# Substitutions in a minibinder against a Chitinophagaceae single-stranded DNA-binding protein

The target is a single-stranded DNA-binding protein from Chitinophagaceae.

Target sequence: MSNVKNNVQLIGHMGADPEVRTLENGTKMTRIRLATTERYKNKQGVWQDETTWHNIVAWEGVAEKAEKFLKKGAHILLEGKLTSRHYTSPNNEKKFVYEVRATNFILLDKKEMEKSSTHNAVEKEEALPF

Starting binder sequence: SRDNIQFIRFVYEDERKLFKKEPEKAVEEIVGWLGFYIDFLRDKGMTAEAAEAERIADQIVAAFAKSPMAGFEMMGAIVQ

This is the structural model for those sequences.
């Protein structure tokens, strides 16, 4: 952990394959779309799901790891640093762009998990709800 | 620097299709890429290149404040 003052941890699922680009100097960069879903009980006592989409970016080794191991639907724990940019839109409103710069991630849905090793159990009932 | 211009060119070309379909969304993506690149340069200790990239990004963002097209055209002019 490189910065305790700015540290974000997210557990969620990939919304798409990572977008990987390689610069002319060989440096890799990638953009990751990660969904986190939380359940809460509203004022009427009804359970709700709230999904938040996170824009994640990575460089170098983390980008290479993402290219190699991540696919749409992958379940991961991601650590990173929150970044914020702003600009003024043509209608004179300040707009913010938030991204998480990934410093590491861990796959949570590996082959040795019960789903990957259980042939007759088929994961159809445990398929990701989103 | 040449690396900064090549990154701007990369973003310009990568975002062109989205810009045609959803220009306001493309502006958000471009601002995100520019900021991410500047942060990367700073983390690598490339302070002169980061300062140059920030000056270029400020010009592009100021043009986006006029319209998405103004900003995108400025990117095209920068990268030729």
């Amino acid at each position: 952990m490189s910065n305790v003052k700015n540290n974000v941890q997210l557990i969620g699922h990939m919304g798409a394959d990572p977008e990987v680009r390689t610069l002319e100097n060989g440096t890799k960069m990638t953009r990751i779309r990660l969904a986190t879903t939380e359940r809460y009980k509203n004022k009427q006592g009804v359970w709700q799901d709230e999904t938040t989409w996170h824009n994640i970016v990575a460089w170098e080794g983390v980008a290479e790891k993402a290219e190699k191991f991540l696919k749409k639907g992958a379940h991961i724990l991601l650590e990173g640093k929150l970044t914020s940019r702003h600009y003024t839109s043509p209608n004179n409103e300040k707009k913010f762009v938030y991204e998480v710069r990934a410093t590491n991630f861990i796959l949570l849905d590996k082959k040795e998990m019960e789903k990957s090793s259980t042939h007759n159990a088929v994961e159809k009932e445990e398929a990701l709800p989103f | 620097s040449r690396d900064n211009i090549q990154f701007i060119r990369f973003v310009y070309e990568d975002e062109r299709k989205l810009f045609k379909k959803e220009p306001e969304k493309a502006v958000e993506e471009i601002v995100g890429w520019l900021g991410f690149y500047i942060d990367f340069l700073r983390d690598k200790g490339m302070t002169a290149e980061a300062a140059e990239a920030e000056r270029i990004a400020d010009q592009i963002v100021a043009a986006f404040a006029k319209s998405p097209m103004a900003g995108f055209e400025m990117m095209g002019a920068i990268v030729q």

Every structure and binding outcome described here is a computational prediction, and none has been measured.

1. F40L, in helix 2 of the starting binder, is predicted to boost binding. Phe40 lies against target Thr27, Trp59 and Glu60, whereas Leu40 keeps Trp59 and exchanges the others for Arg101. The smaller aliphatic side chain may fit more easily beside the tryptophan ring. This variant becomes the parent.

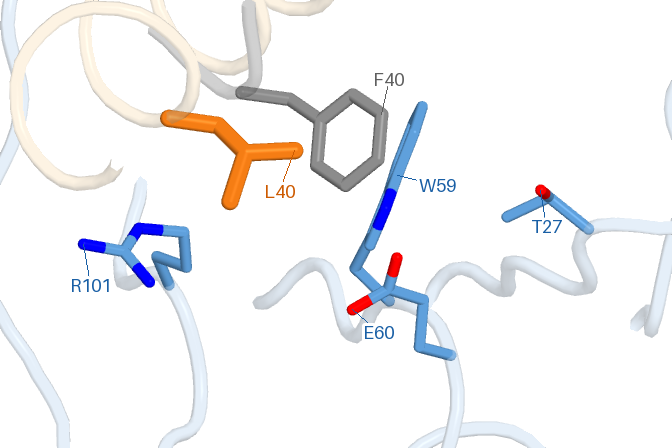
F40L with target Thr27, Trp59, Glu60 and Arg101; in the close-ups, the old side chain is gray, the new one orange and the target's residues blue. Only one of the repeated predictions is pictured each time, with dashes for its possible hydrogen bonds; the text follows the consensus of the predictions, so the two can differ.

2. With D43W, in helix 2, computed binding goes down sharply. Asp43 forms salt bridges with target Lys81 and Arg101. Tryptophan packs against Trp59 and Arg101 but cannot pair with a charge, and the binder shifts, losing contacts with target Met29 and Tyr87. Added bulk seems a poor substitute for a carboxylate here, and the parent is kept.

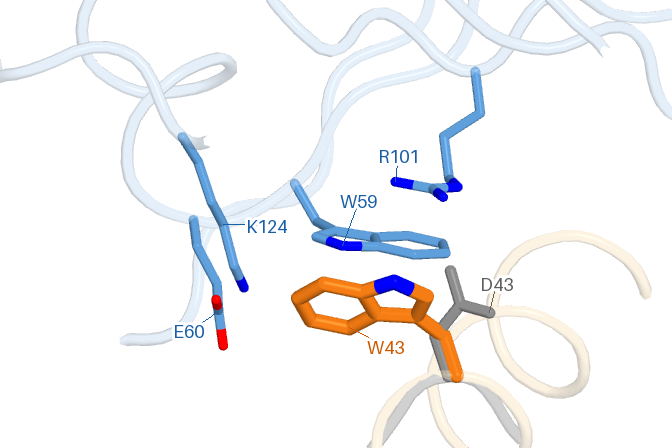
D43W with target Trp59, Glu60, Arg101 and Lys124, the old binder overlaid on the new pose.

3. The helix 3 variant A57V is expected to be a weaker binder. Ala57 only grazes target Arg85, and valine makes no lasting target contact. Elsewhere, binder Phe10 leaves target Leu23 and Met29, and binder Trp33 leaves target Val57. The branched side chain may disturb packing between the binder's helices, so the effect is probably indirect. Alanine stays.

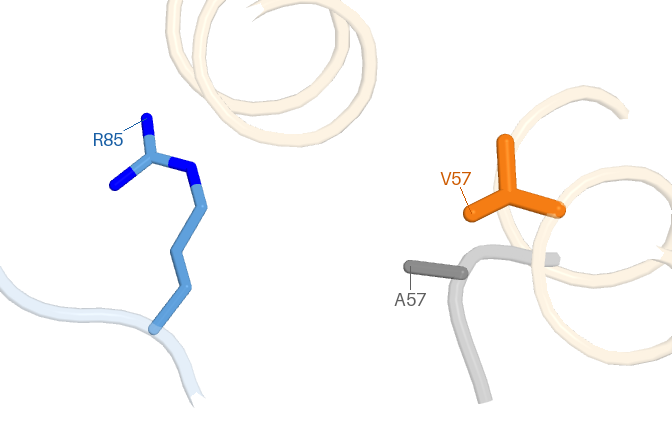
A57V with target Arg85.

4. For F36N, in helix 2, the predicted effect is positive. Phe36 packs against target Val57, Trp59 and Arg101. Asn36 retains Val57 and forms hydrogen bonds with target Arg85 and Glu99, while binder Trp33 gains contact with Trp59. An amide can both donate and accept hydrogen bonds, which plausibly suits these oppositely charged neighbors better than a phenyl ring does. The parent is now F40L/F36N.

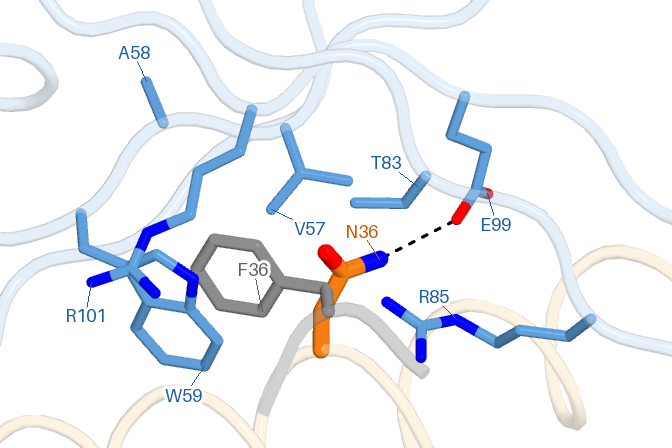
F36N with target residues including Val57, Trp59, Arg85, Glu99 and Arg101.

5. K66M, in helix 3, leaves computed binding about the same. Lysine and methionine alike just brush target Pro90, suggesting that the charge at this peripheral position matters little. The substitution is not carried forward.

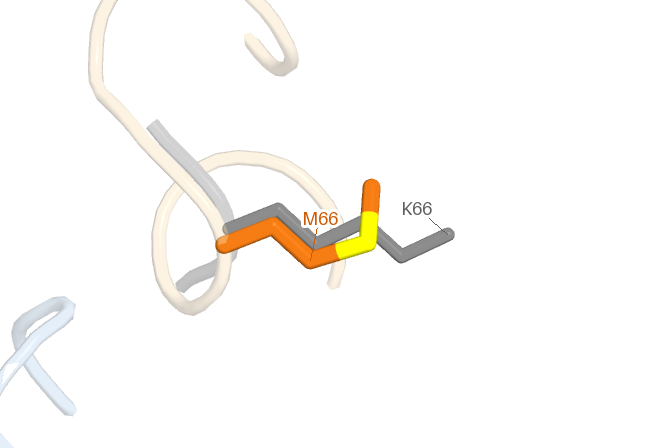
K66M, with no target residue near enough to be drawn.

6. G32R, in helix 2, is predicted to diminish binding. Gly32 sits lightly against target Arg31, Arg85, Val97 and Glu99. Arginine reaches Asn55, Val97, Tyr98 and Glu99 and hydrogen bonds to the Tyr98 backbone, but binder Glu29 loses its backbone hydrogen bond and packing with target Arg31. Glycine probably lets the helix approach the target strands closely, an advantage that the new contacts do not make up for. It is retained.

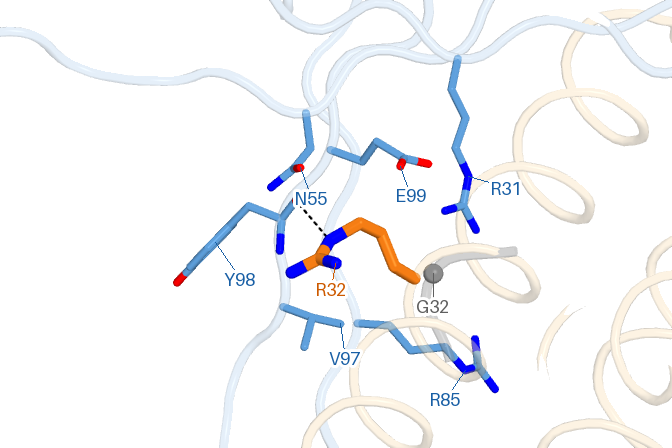
G32R with target Arg31, Asn55, Arg85, Val97, Tyr98 and Glu99.

7. The helix 3 variant A50L is predicted to bind more tightly. Neither alanine nor leucine has a persistent target contact. In helix 1, Phe10 gains packing with target Thr22 and Glu13 gains a salt bridge with target Arg21, while Gln6 stops packing against target Glu24. Leucine might improve the binder's internal packing, but the contacts do not establish a cause. F40L/F36N/A50L becomes the parent.

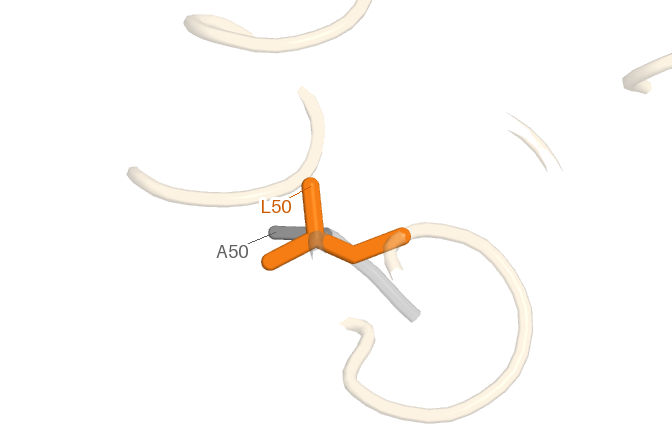
A50L, with no target residue near enough to be drawn.

8. Computed binding goes down with W33L, in helix 2. Trp33 spans target Met29, Thr30, Arg31, Val57 and Trp59, of which leucine reaches only Met29 and Arg31. Binder Phe7 also loses target Met29. The broad indole ring appears necessary to cover this largely nonpolar patch, and the parent keeps it.

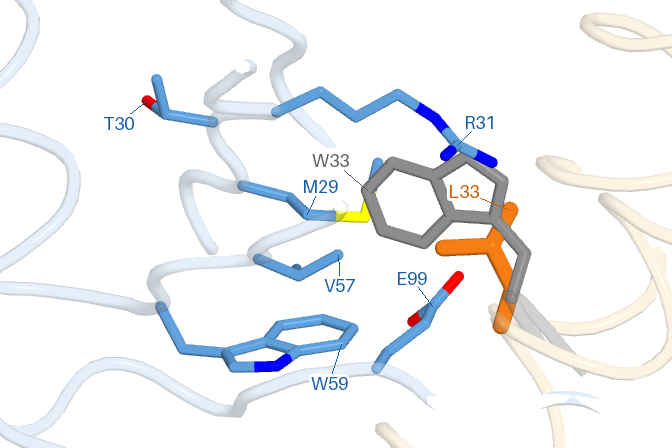
W33L with target Met29, Thr30, Arg31, Val57, Trp59 and Glu99.

9. D14E, in helix 1, has a negative predicted effect. Both acids form a salt bridge with target Arg21 and lie near the like-charged Glu19. With glutamate, however, binder Glu13 loses its bridge to Arg21, and binder Phe10 loses target Thr22 and Leu23. The extra methylene may unsettle these neighbors even though the charge is conserved. Aspartate remains.

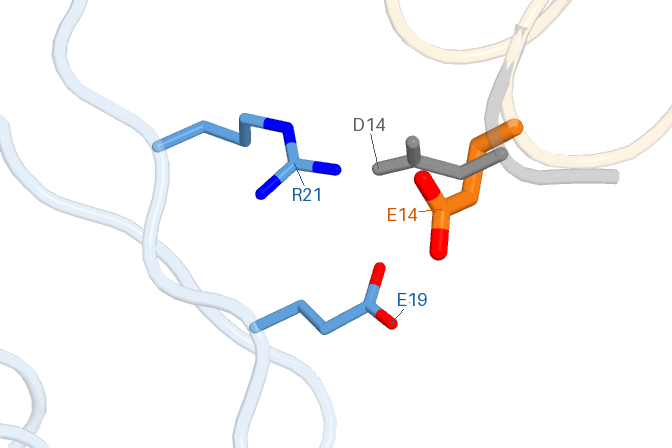
D14E with target Glu19 and Arg21.

10. S67N, in a binder loop, is expected to give a weaker binder. Either side chain makes only marginal contact with target Pro90. Farther away, binder Glu13 loses target Arg21 and binder Glu28 loses target Tyr87, but nothing at the substituted position explains the result. The parent is unchanged.

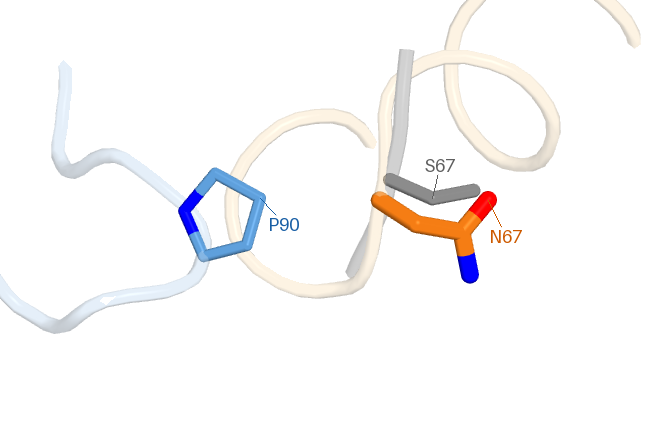
S67N with target Pro90.

11. The helix 2 variant Y37K is predicted to bind more weakly. Tyr37 packs against target Trp59, and lysine does too. A flexible, charged chain is probably a poorer partner for the indole than a flat aromatic ring, even when the contact persists. Tyrosine is kept.

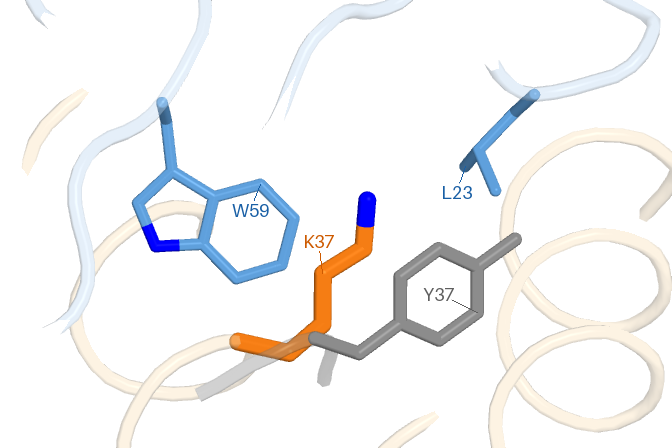
Y37K with target Leu23 and Trp59.

12. For Y37E, at the same helix 2 position, the predicted effect is strongly negative. The variant cannot be placed on the target with confidence, so its contacts are unknown. Together with Y37K, this suggests that target Trp59 favors an aromatic neighbor over either charge. Glutamate may fare worse because it offers less hydrocarbon surface than lysine and cannot form a cation–π interaction. The parent stands.

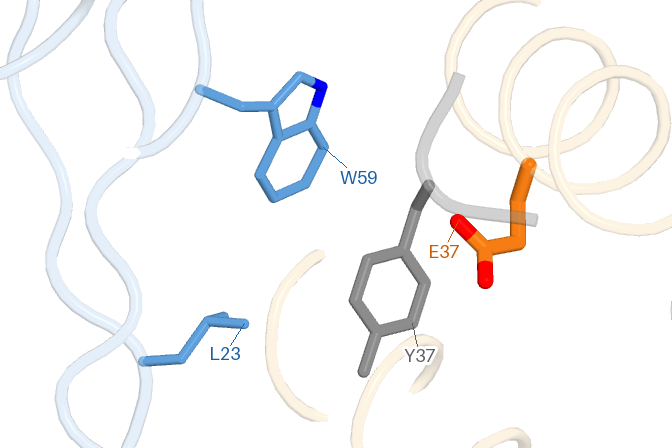
Y37E with target Leu23 and Trp59.

13. With E13K, in helix 1, computed binding goes down. Glu13 forms a salt bridge with target Arg21, whereas lysine has no stable target contact. A new bridge from binder Arg9 to target Glu24 apparently does not compensate. The position seems to need a charge complementary to Arg21, and glutamate stays.

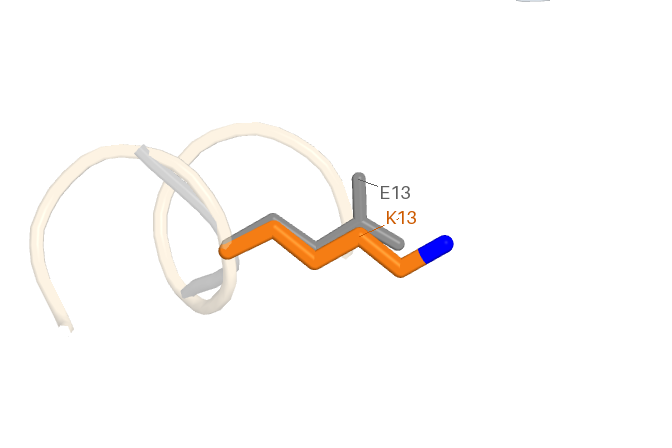
E13K, the old binder overlaid on the new pose, with no target residue near enough to be drawn.

14. E29R, in helix 2, is predicted to diminish binding. Glu29 packs against target Arg31, makes a backbone hydrogen bond with it and forms a salt bridge with target Arg33. Arginine keeps the hydrogen bond but loses the packing and the bridge, and brings a positive charge close to Arg31. Binder Asn36 also loses its hydrogen bond to target Arg85. Charge reversal is the likely cause, and the variant is set aside.

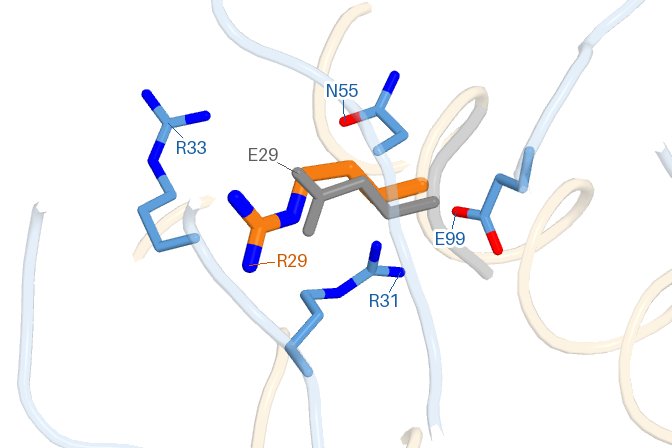
E29R with target Arg31, Arg33, Asn55 and Glu99.

15. D3S, near the start of helix 1, is expected to make a weaker binder. Asp3 packs against and hydrogen bonds to target Asn25, a loop residue that the shorter serine scarcely reaches. Binder Gln6 also rearranges, moving its hydrogen bond from the backbone of target Glu24 to that of Asn25 and leaving Leu23. Aspartate may help hold the helix against this loop, and it is retained.

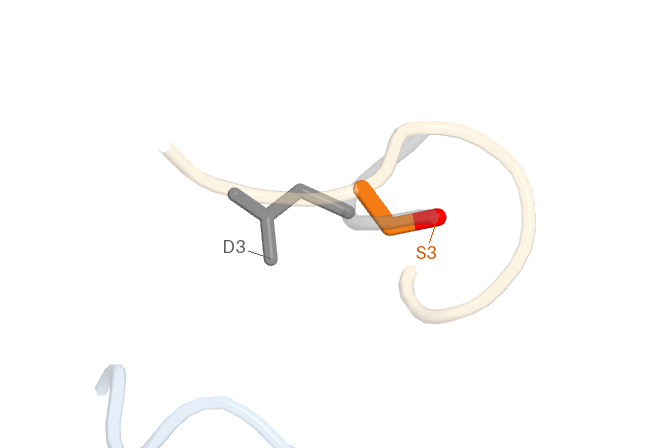
D3S, the old binder overlaid on the new pose, with no target residue near enough to be drawn.

16. The predicted effect of E29K, in helix 2, is negative. Lysine preserves both the backbone hydrogen bond and the packing with target Arg31, but places a like charge beside it and cannot bridge to target Arg33. As with E29R, the bond from binder Asn36 to target Arg85 disappears. Since packing survives here, charge is the more likely explanation for both variants. The parent keeps Glu29.

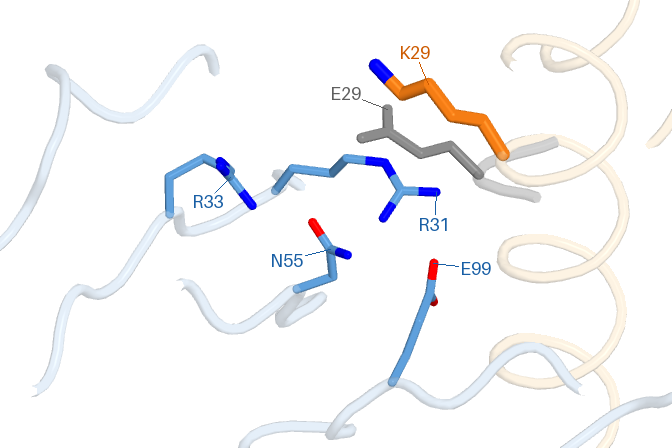
E29K with target Arg31, Arg33, Asn55 and Glu99.

17. The helix 3 variant A65F is predicted to bind much more weakly. Alanine and phenylalanine both pack against target Thr88, so the ring gains no new partner. In helix 1, Gln6 rearranges and Phe10 loses target Thr22. The bulk may be hard to accommodate beside Thr88, although the contacts do not account for so large an effect. Alanine remains.

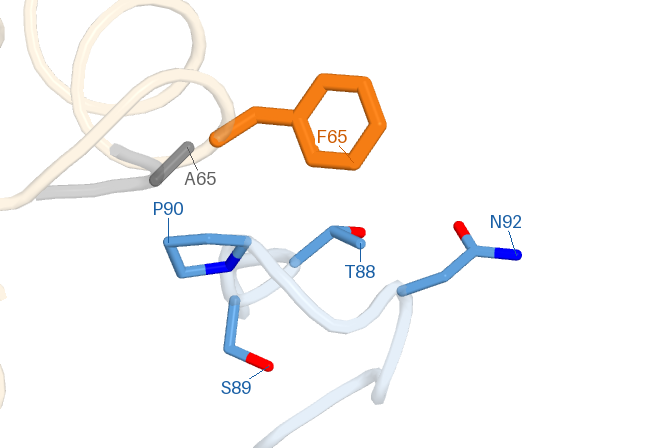
A65F with target Thr88, Ser89, Pro90 and Asn92.

18. E15D, in helix 1, is predicted to diminish binding. Glu15 just reaches target Arg31, while the shorter aspartate makes no consistent contact, and binder Gly35 loses its backbone hydrogen bond to target Arg85. Reduced reach and aspartate's lower helix propensity could both contribute, though the original contact is slight. The substitution is not adopted.

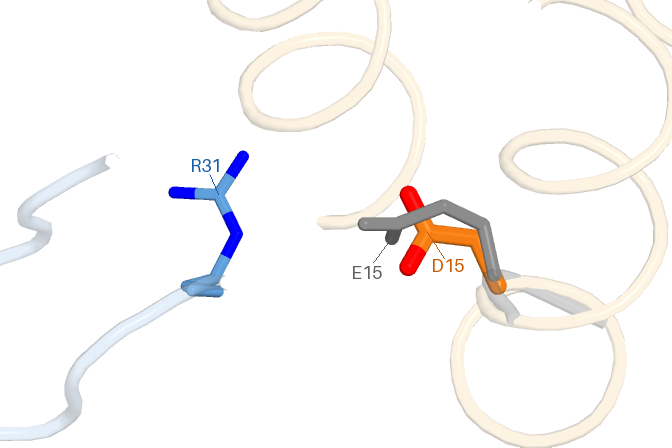
E15D with target Arg31.

19. With D39P, in helix 2, computed binding goes down steeply. Asp39 forms a salt bridge with target Arg85, whereas proline only skims Arg101. Binder Asp3 and Gln6 also lose packing with target Asn25 and Leu23, respectively. Proline removes both the charge and a backbone hydrogen bond donor, so it may distort the main binding helix as well as break the bridge; this variant cannot separate the two effects. The parent is kept.

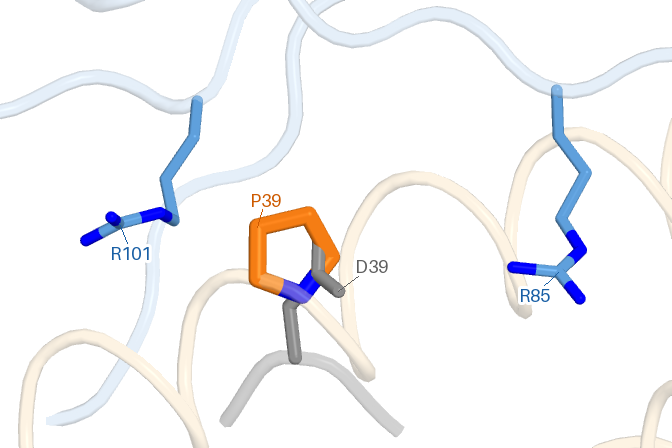
D39P with target Arg85 and Arg101.

The best design overall is F40L/F36N/A50L. It is predicted to bind much more tightly than the starting design, and its interface is modelled with confidence.

Final binder sequence: SRDNIQFIRFVYEDERKLFKKEPEKAVEEIVGWLGNYIDLLRDKGMTAELAEAERIADQIVAAFAKSPMAGFEMMGAIVQ

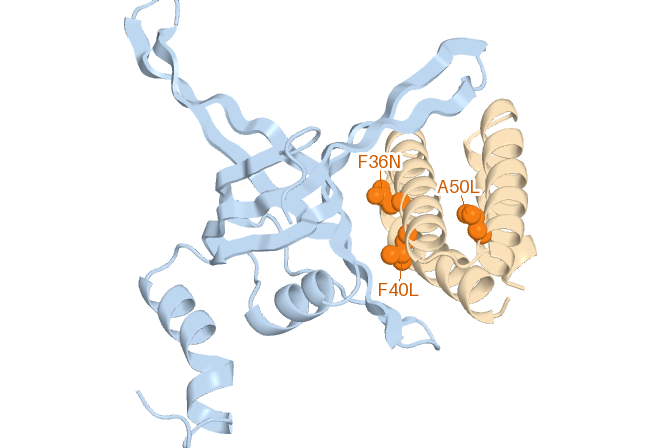
The final complex, with the target in pale blue, the binder in pale orange and the side chains that differ from the start as orange spheres.

The predictions favor a binder that covers the target's nonpolar patch at Met29, Val57 and Trp59, mainly with helix 2. This calls for a broad aromatic side chain at binder position 33, an aromatic at 37 and leucine in preference to phenylalanine at 40. At position 36, asparagine is favored over phenylalanine, probably because it links target Arg85 and Glu99. Binder Phe7 and Phe10 extend the packing, and Val27 and Val31 meet target Tyr87, although none of these was varied.

Around this patch, the predictions favor acidic binder residues facing the target's arginines: Glu13 and Asp14 at Arg21, Glu29 at Arg31 and Arg33, Asp39 at Arg85 and Asp43 at Arg101. Length also appears to matter, with aspartate preferred at 14 and glutamate at 15. Binder Asp3 is favored beside target Asn25, and Leu50 is predicted to help without touching the target. The computed results argue against positive charge at binder positions 13 and 29, either charge at 37, proline at 39, tryptophan at 43 and larger side chains in place of Gly32, Ala57, Ala65 or Ser67.